# Substitutions in a nanobody against a Streptomyces pentapeptide repeat protein

The target was a pentapeptide repeat-containing protein from Streptomyces.

Target sequence: MSTSPAPARRPHWPHCRRGADPTTDPVGCCGIHVPGYTTCLAHLDDRGRNTYLASLTPGADIDHRGTPFTQNLLQSLLRSLRDPTTGKPHLGKAWFSRATFTGPAHFDGARFAGGALFHEATFTHDARFDSVTFSDHAEFGGGDLHGRRHVQRGDVREGRRVPRGEVRQ

Starting nanobody, numbered sequentially along the chain: QVQLQESGGGLVQAGGSLRLSCAVSGITFKRAAMYWYRQAPGKQRELVAIIYFSGFTDYADSAKGRFTISRDNTKNTVYLQMDNLKPEDTAVYYCNAERGGVHYWGQGTQVTVSS

Co-folded model of the target and the binder:
């Protein structure tokens, strides 16, 4: 592993800092604050998390840059955005830059009505985007080196998983 | 080899405007994410703006509303238009390109905003 030039590890957004240690890890968790809280979605207590998730409606814009997602946390978020007429997640603009997905990340059937930003996101297990619709651009540059990723551009019907490479504008 | 060359820095009065350019070679520019950072004396280097290869932009709070990042893929060049400059904007501004998780840095160009 090569040491990169001392790039700014500190995110440019207000971040959670869970686990920060002045000596060993002065930055801590990079997840963006949930509005009204000083932690990211992953590190909210159950009451705060449930309050935030209950405030979401299908088509909402979300911003969880830098947030560490477990499989269960991601599924809870997507469930809160489920369109009751289709039964599938419906997101507006969705920002996941530098988010980490520490378990399987299943976005199957989701609709992204706005821009979807996964730049520098890390997927340590499978990432599935089967039958996903991107109504605007999707950005996946700088991603994780582990697990499978399937990226499809545009409106995609239910079907087999097929690698598409980078999304084009 | 990857080369990034910034230009357009200089001395400007408060309230003025300046346009930085960064010409990039040695990578596939149209698939690179482009960044502007700045570093004032005695301060940590901080992000100013990002433009992704898809065209999405992201700005630090200090830049929102005053600075605009843009790119021209036919000239392999990224720009930072800086308006309503303040003395606090005085810094060395660095261009950065990211491709495949690897970051490449320019030498920087000095911007000095006089009061």
């Amino acid at each position: 592993m090569s040491t990169s030039p001392a790039p700014a590890r500190r995110p440019h957004w207000p971040h959670c800092r869970r686990g920060a240690d002045p000596t060993t890890d002065p930055v801590g968790c990079c997840g963006i604050h949930v509005p009204g809280y000083t932690t990211c979605l992953a590190h909210l207590d159950d009451r705060g998390r449930n309050t935030y998730l209950a405030s979401l409606t299908p088509g909402a814009d979300i911003d969880h840059r830098g947030t560490p997602f477990t499989q269960n946390l991601l599924q809870s978020l997507l469930r809160s955005l489920r369109d009751p007429t289709t039964g599938k997640p419906h997101l507006g603009k969705a920002w996941f830059s530098r988010a980490t997905f520490t378990g399987p990340a299943h976005f199957d059937g989701a609709r992204f009505a706005g821009g979807a930003l996964f730049h520098e996101a890390t997927f340590t297990h499978d990432a599935r985007f089967d039958s996903v619709t991107f109504s605007d651009h999707a950005e996946f540059g700088g991603g994780d080196l582990h697990g499978r990723r399937h990226v499809q551009r545009g409106d995609v019907r239910e079907g087999r998983r097929v690698p598409r490479g980078e999304v084009r504008q | 080899q990857v080369q990034l060359q910034e230009s357009g820095g200089g001395l400007v009065q408060a309230g003025g405007s300046l346009r930085l350019s960064c010409a990039v070679s040695g990578i596939t520019f149209k698939r690179a994410a482009m960044y502007w950072y700045r570093q004032a004396p005695g301060k940590q280097r901080e992000l100013v703006a990002i433009i992704y290869f898809s065209g999405f932009t992201d700005y630090a709070d200090s830049a929102k509303g005053r600075f605009t990042i843009s790119r021209d893929n036919t000239k392999n060049t990224v720009y930072l238009q800086m308006d309503n400059l303040k003395p606090e904007d005085t810094a060395v501004y660095y261009c950065n390109a990211e491709r495949g998780g690897v970051h490449y840095w320019g030498q920087g160009t000095q911007v000095t905003v006089s009061s």

Nothing here was measured; every structure and every effect on binding is a prediction.

## 1. Positions 35, 52, 58 and 98

Changing tyrosine 35 to leucine, tyrosine 52 to isoleucine, aspartate 58 to alanine and glutamate 98 to glutamine was worth a look, because it impaired predicted binding. No reliable pose emerged, and the starting design was kept.

In CDR2, Asp58 had formed a salt bridge with target Arg65 and a hydrogen bond to His12, neither possible for an alanine side chain. Tyr52 had rested on the target's Leu117, His119 and Glu139, while Glu98 had hydrogen-bonded to His119. Any of these might have mattered.

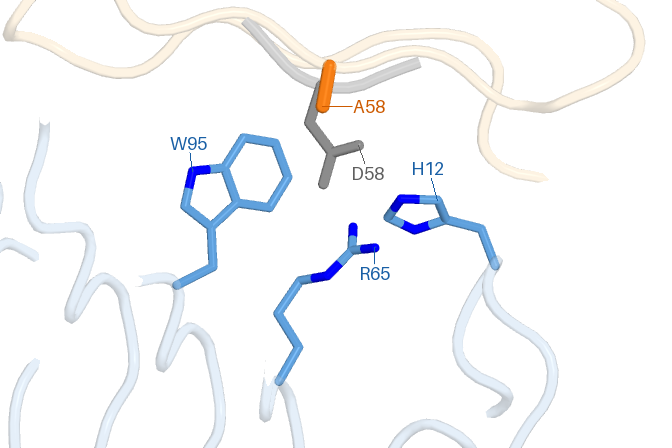
Aspartate 58 to alanine, overlaid on the earlier pose, with the old side chain gray, the new one orange and target His12, Arg65 and Trp95 blue. Dashes in these pictures mark polar contacts in a single prediction; the description keeps to bonds found in a majority of the models.

## 2. Positions 52 and 57

After changing tyrosine 52 to phenylalanine and threonine 57 to proline, predicted affinity decreased relative to the starting design. The binder could not be placed with confidence. Phenylalanine kept the ring but lacked a hydroxyl to offer target His119 or Glu139. Thr57 had only grazed target Trp95, though proline could have distorted the CDR2 backbone.

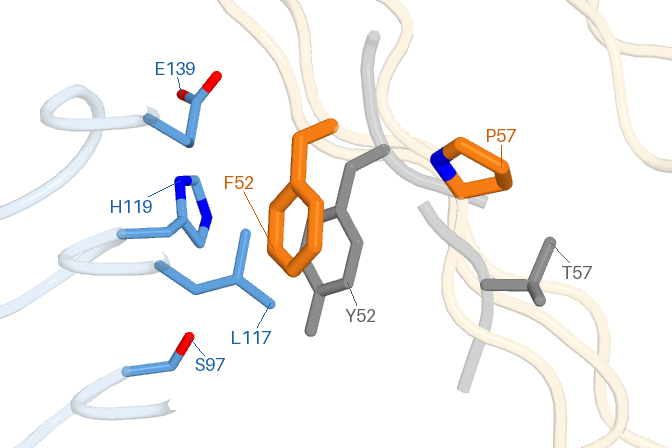
Tyrosine 52 to phenylalanine and threonine 57 to proline, with target Leu117, His119 and Glu139.

## 3. Positions 54, 56, 98 and 103

For serine 54 to glutamine, phenylalanine 56 to histidine, glutamate 98 to arginine and histidine 103 to asparagine, the model returned impaired binding. The pose became uncertain, and the starting design remained.

Ser54 had hydrogen-bonded to target Glu139, and Phe56 had covered Gly115, Ala116 and Leu117, a patch probably less suited to polar histidine. Arginine at 98 removed a like-charge pairing with target Glu120, but also the carboxylate that had bonded to His119.

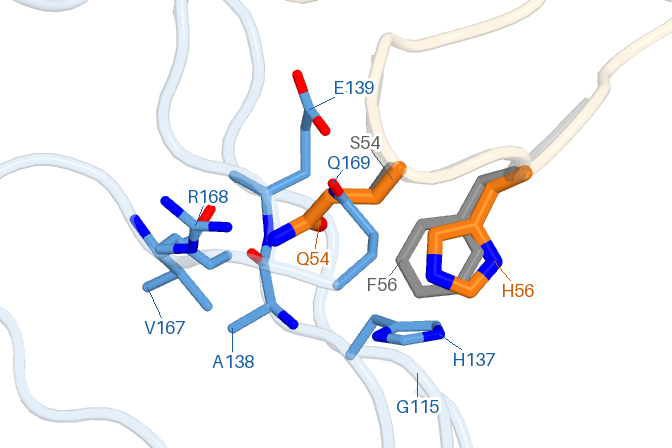
Phenylalanine 56 to histidine and serine 54 to glutamine, overlaid on the earlier pose near target Gly115, His137 and Glu139.

## 4. Positions 33, 54 and 101

With alanine 33 to isoleucine, serine 54 to arginine and glycine 101 to lysine, the binder was predicted to be tighter, and it became the best design so far.

In CDR1, Ile33 packed against target His119, which alanine had scarcely reached. In CDR3, Lys101 lay against target Gly142 and formed a salt bridge with Asp144, where glycine had made no lasting contact. Arg54 gave up serine's hydrogen bonds to Glu139 and found no stable partner. The binder shifted, bringing its Gly55 and Phe56 against target Lys93. The added packing and charge pair plausibly outweighed the lost bonds.

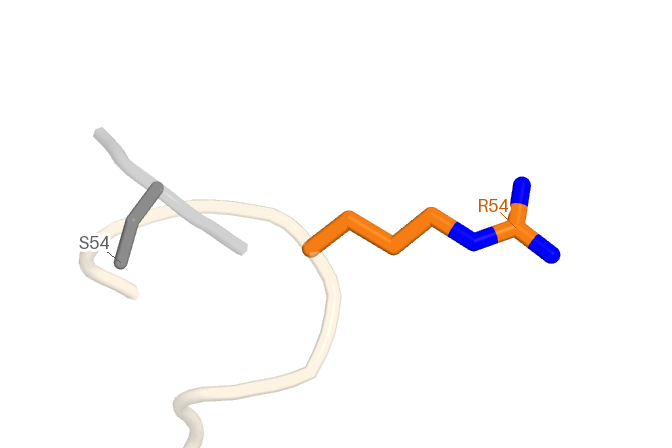
Serine 54 to arginine, with the old binder overlaid on the new pose and no target residue near enough to draw.

## 5. Positions 50, 56 and 99

Carrying isoleucine 50 to threonine, phenylalanine 56 to lysine and arginine 99 to aspartate, the binder was predicted to be far weaker than design 4. It had no dependable pose. Ile50 and Arg99 had contributed little direct contact, so my suspicion fell on Lys56, which put a positive charge where a ring had packed against target Trp95, Leu117 and the positively charged Lys93.

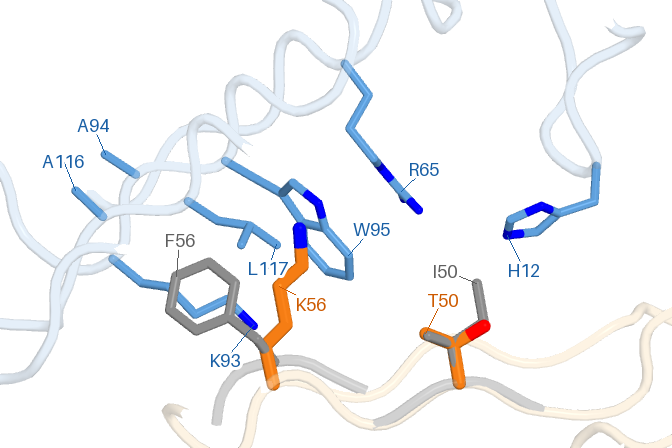
Phenylalanine 56 to lysine and isoleucine 50 to threonine, overlaid on the earlier pose near target His12, Lys93, Trp95 and Leu117.

## 6. Positions 53, 98 and 101

Changing phenylalanine 53 to isoleucine, glutamate 98 to tyrosine and lysine 101 to arginine deserved a look, because it severely impaired predicted binding. No convincing complex formed, and design 4 stood.

Phe53 had lain against target His137 and Glu139. Arginine preserved the charge that had paired with target Asp144, though in a different shape. Tyrosine at 98 may have been too bulky beside target His119, but the three effects could not be separated.

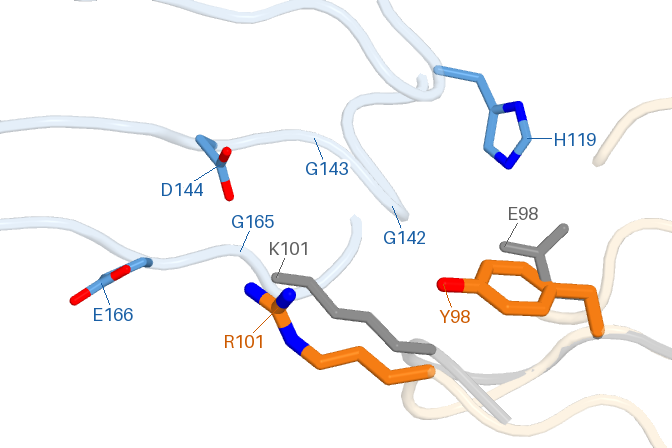
Lysine 101 to arginine and glutamate 98 to tyrosine, overlaid on the earlier pose near target His119, Gly142 and Asp144.

## 7. Positions 30, 32, 56 and 59

Following lysine 30 to serine, alanine 32 to serine, phenylalanine 56 to methionine and tyrosine 59 to leucine, predicted affinity increased over design 4. All four were carried forward.

Met56 kept the packing on target Gly115 and Leu117, exchanging Lys93, Ala94 and Trp95 for His137. As the binder moved, its Tyr52 regained Glu139, Arg54 reached His137 and Ala60 met His12, while Gly55 lost its bond to Lys93. The serines made no persistent contact, and position 59 stayed marginal. Flexible, nonpolar methionine may have allowed a better seating, although it was not tested alone.

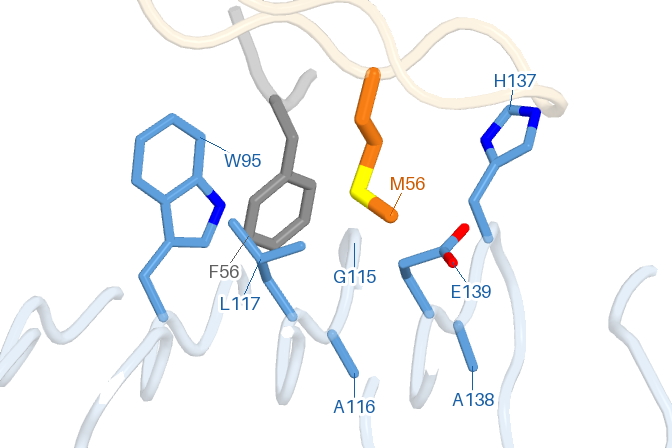
Phenylalanine 56 to methionine, with target Trp95, Gly115, Leu117 and His137.

## 8. Positions 56 and 57

For methionine 56 to threonine and threonine 57 to phenylalanine, the prediction was much poorer binding than design 7. The pose was unresolved. Short, polar threonine probably could not cover target Gly115, Leu117 and His137 as methionine had, and a ring at 57 might have crowded Trp95.

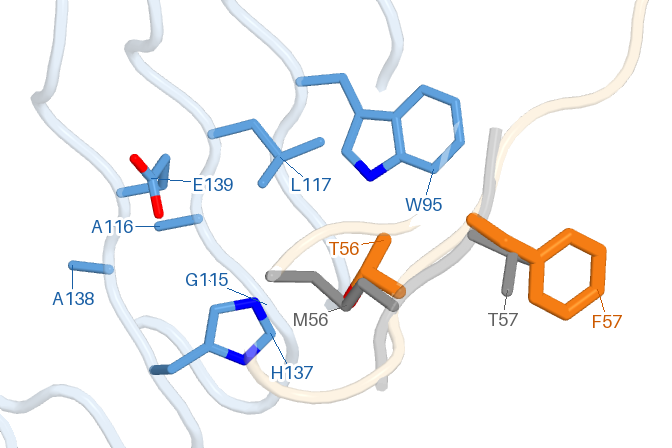
Methionine 56 to threonine and threonine 57 to phenylalanine, with target Trp95, Gly115, Leu117 and His137.

## 9. Position 52

Tyrosine 52 to asparagine left the binder likely to be far looser than design 7. This substitution alone abolished any reliable pose. Tyr52 had spanned target Leu117, His119 and Glu139 and hydrogen-bonded to His119. Asparagine can form hydrogen bonds too, but presumably lacked the reach and broad packing surface.

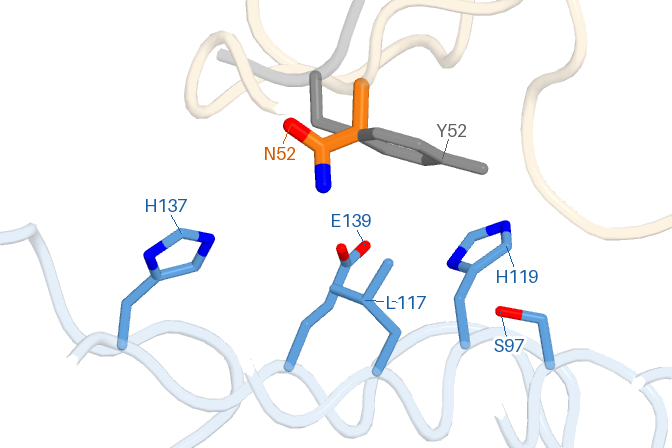
Tyrosine 52 to asparagine, with target Leu117, His119 and Glu139.

## 10. Position 53

Carrying phenylalanine 53 to valine, the binder was predicted to be stronger than design 7, and it became the best design so far. Valine only brushed target Glu139, where the ring had packed, while the binder's Met56 added a contact with Ala116. The ring was evidently dispensable, and removing it may have let CDR2 settle, but the contacts did not fully explain the gain.

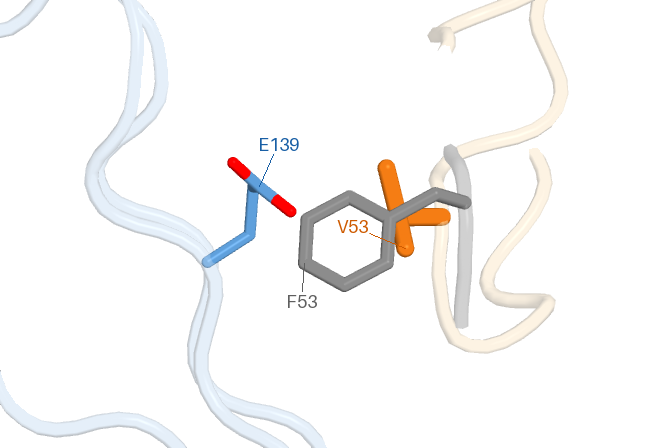
Phenylalanine 53 to valine, with target Glu139.

## 11. Positions 35 and 104

Changing tyrosine 35 to lysine and tyrosine 104 to lysine merited a look, because it improved predicted binding over design 10. Both were kept.

Lys35 sat at the fringe of target His119 and Glu120, and position 104 made no lasting contact before or after. In the shifted pose, the binder's Ile33 reached Glu139, Tyr52 made a hydrogen bond to His119 and Glu98 packed against that histidine, while Met56 left Ala116. Positive charge near Glu120 may have helped, although Lys35 formed no salt bridge.

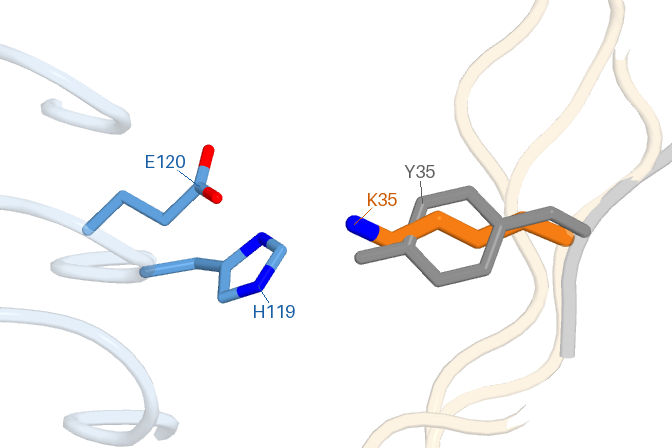
Tyrosine 35 to lysine, with target His119 and Glu120.

## 12. Positions 54, 58, 98 and 100

After arginine 54 to glycine, aspartate 58 to asparagine, glutamate 98 to glutamine and glycine 100 to alanine, predicted affinity fell steeply from design 11. No trustworthy placement remained.

Asparagine kept roughly the shape of Asp58 but not the charge for its salt bridge with target Arg65. Glutamine likewise neutralized a partner of target His119, and glycine removed the side chain lying on His137. The acids were plausible culprits, though neither was changed alone.

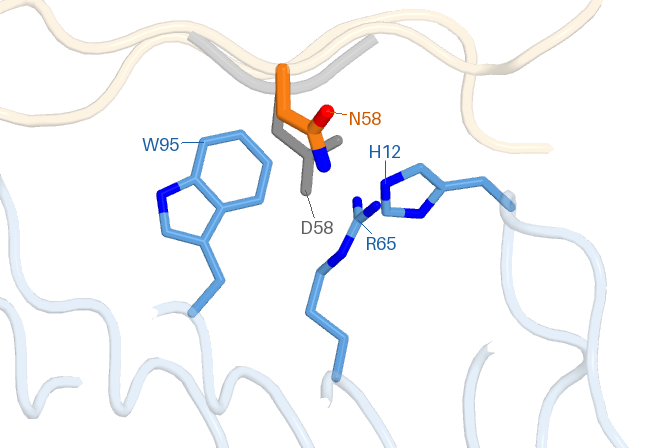
Aspartate 58 to asparagine, overlaid on the earlier pose near target His12, Arg65 and Trp95.

## 13. Positions 33, 52, 54 and 59

For isoleucine 33 to aspartate, tyrosine 52 to valine, arginine 54 to lysine and leucine 59 to asparagine, the model gave greatly impaired binding against design 11. It settled on no clear pose. Aspartate put a negative charge where Ile33 had packed on the acidic target Glu139. Valine removed the ring and hydroxyl of Tyr52, which, judging from design 9, might have been enough by itself.

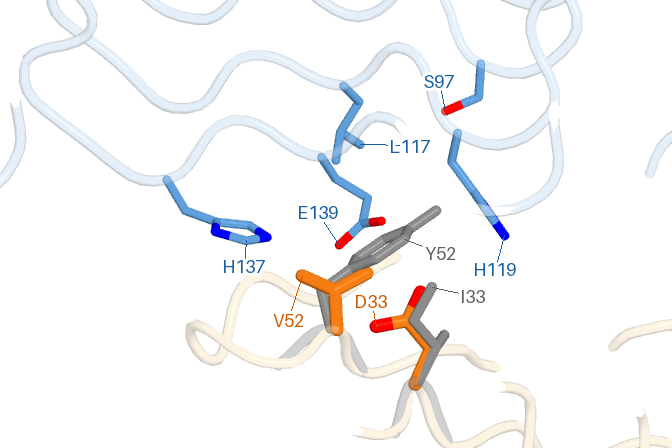
Tyrosine 52 to valine and isoleucine 33 to aspartate, overlaid on the earlier pose near target Leu117, His119 and Glu139.

## 14. Positions 32, 33 and 101

With serine 32 to alanine, isoleucine 33 to alanine and lysine 101 to glycine, the binder was expected to be far looser than design 11.

These reversions to the starting residues removed most of position 33's packing and the salt bridge to target Asp144. The binder shifted, and its Tyr52 lost the hydrogen bond to His119. New interactions, including a salt bridge from Lys35 to target Glu120, did not compensate. Together with design 4, this suggested that Ile33, Lys101 or both mattered.

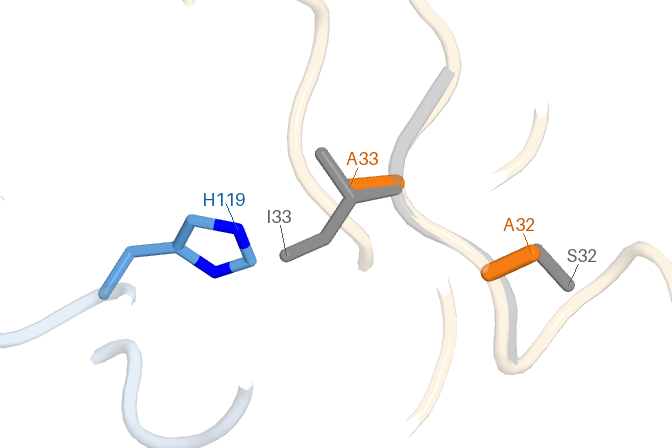
Isoleucine 33 to alanine and serine 32 to alanine near target His119, with the old binder overlaid on the new pose.

## 15. Position 56

Carrying methionine 56 to isoleucine, the binder was predicted to bind about as well as design 11, which was retained. Isoleucine kept the contacts with target Gly115, Leu117 and His137 and added Trp95. The patch apparently accepted more than one nonpolar shape.

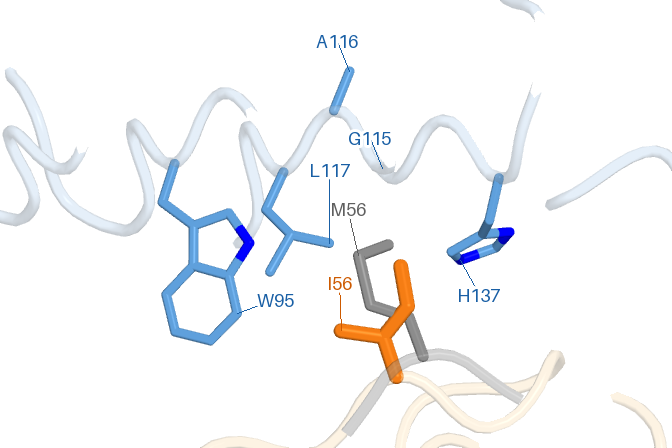
Methionine 56 to isoleucine, with target Trp95, Gly115, Leu117 and His137.

## What this target wanted from a binder

Design 11 was the best overall, with a confidently modelled interface and far better predicted binding than the start.

Final sequence: QVQLQESGGGLVQAGGSLRLSCAVSGITFSRSIMKWYRQAPGKQRELVAIIYVRGMTDLADSAKGRFTISRDNTKNTVYLQMDNLKPEDTAVYYCNAERGKVHKWGQGTQVTVSS

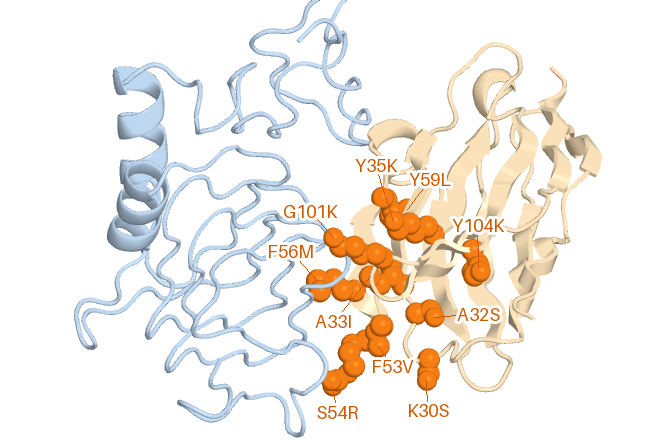
The final complex, with the target pale blue, the binder pale orange and side chains differing from the start as orange spheres.

The predictions favored a CDR2-centered interface, with tyrosine at binder position 52 against target Leu117, His119 and Glu139, and a sizeable nonpolar residue at 56 over Gly115, Leu117 and His137. They preferred valine to phenylalanine at 53. The best design also had Ile33 packing on target His119 and Glu139, and three charged anchors: Asp58 to Arg65 and His12, Glu98 to His119, and Lys101 to Asp144. Support for those four came only from combined substitutions.

The predictions argued against replacing Tyr52, placing polar residues at 56, shrinking or acidifying 33, and removing the anchoring charges. Even Glu98, despite its like-charged target neighbor Glu120, was present in every design predicted to bind better.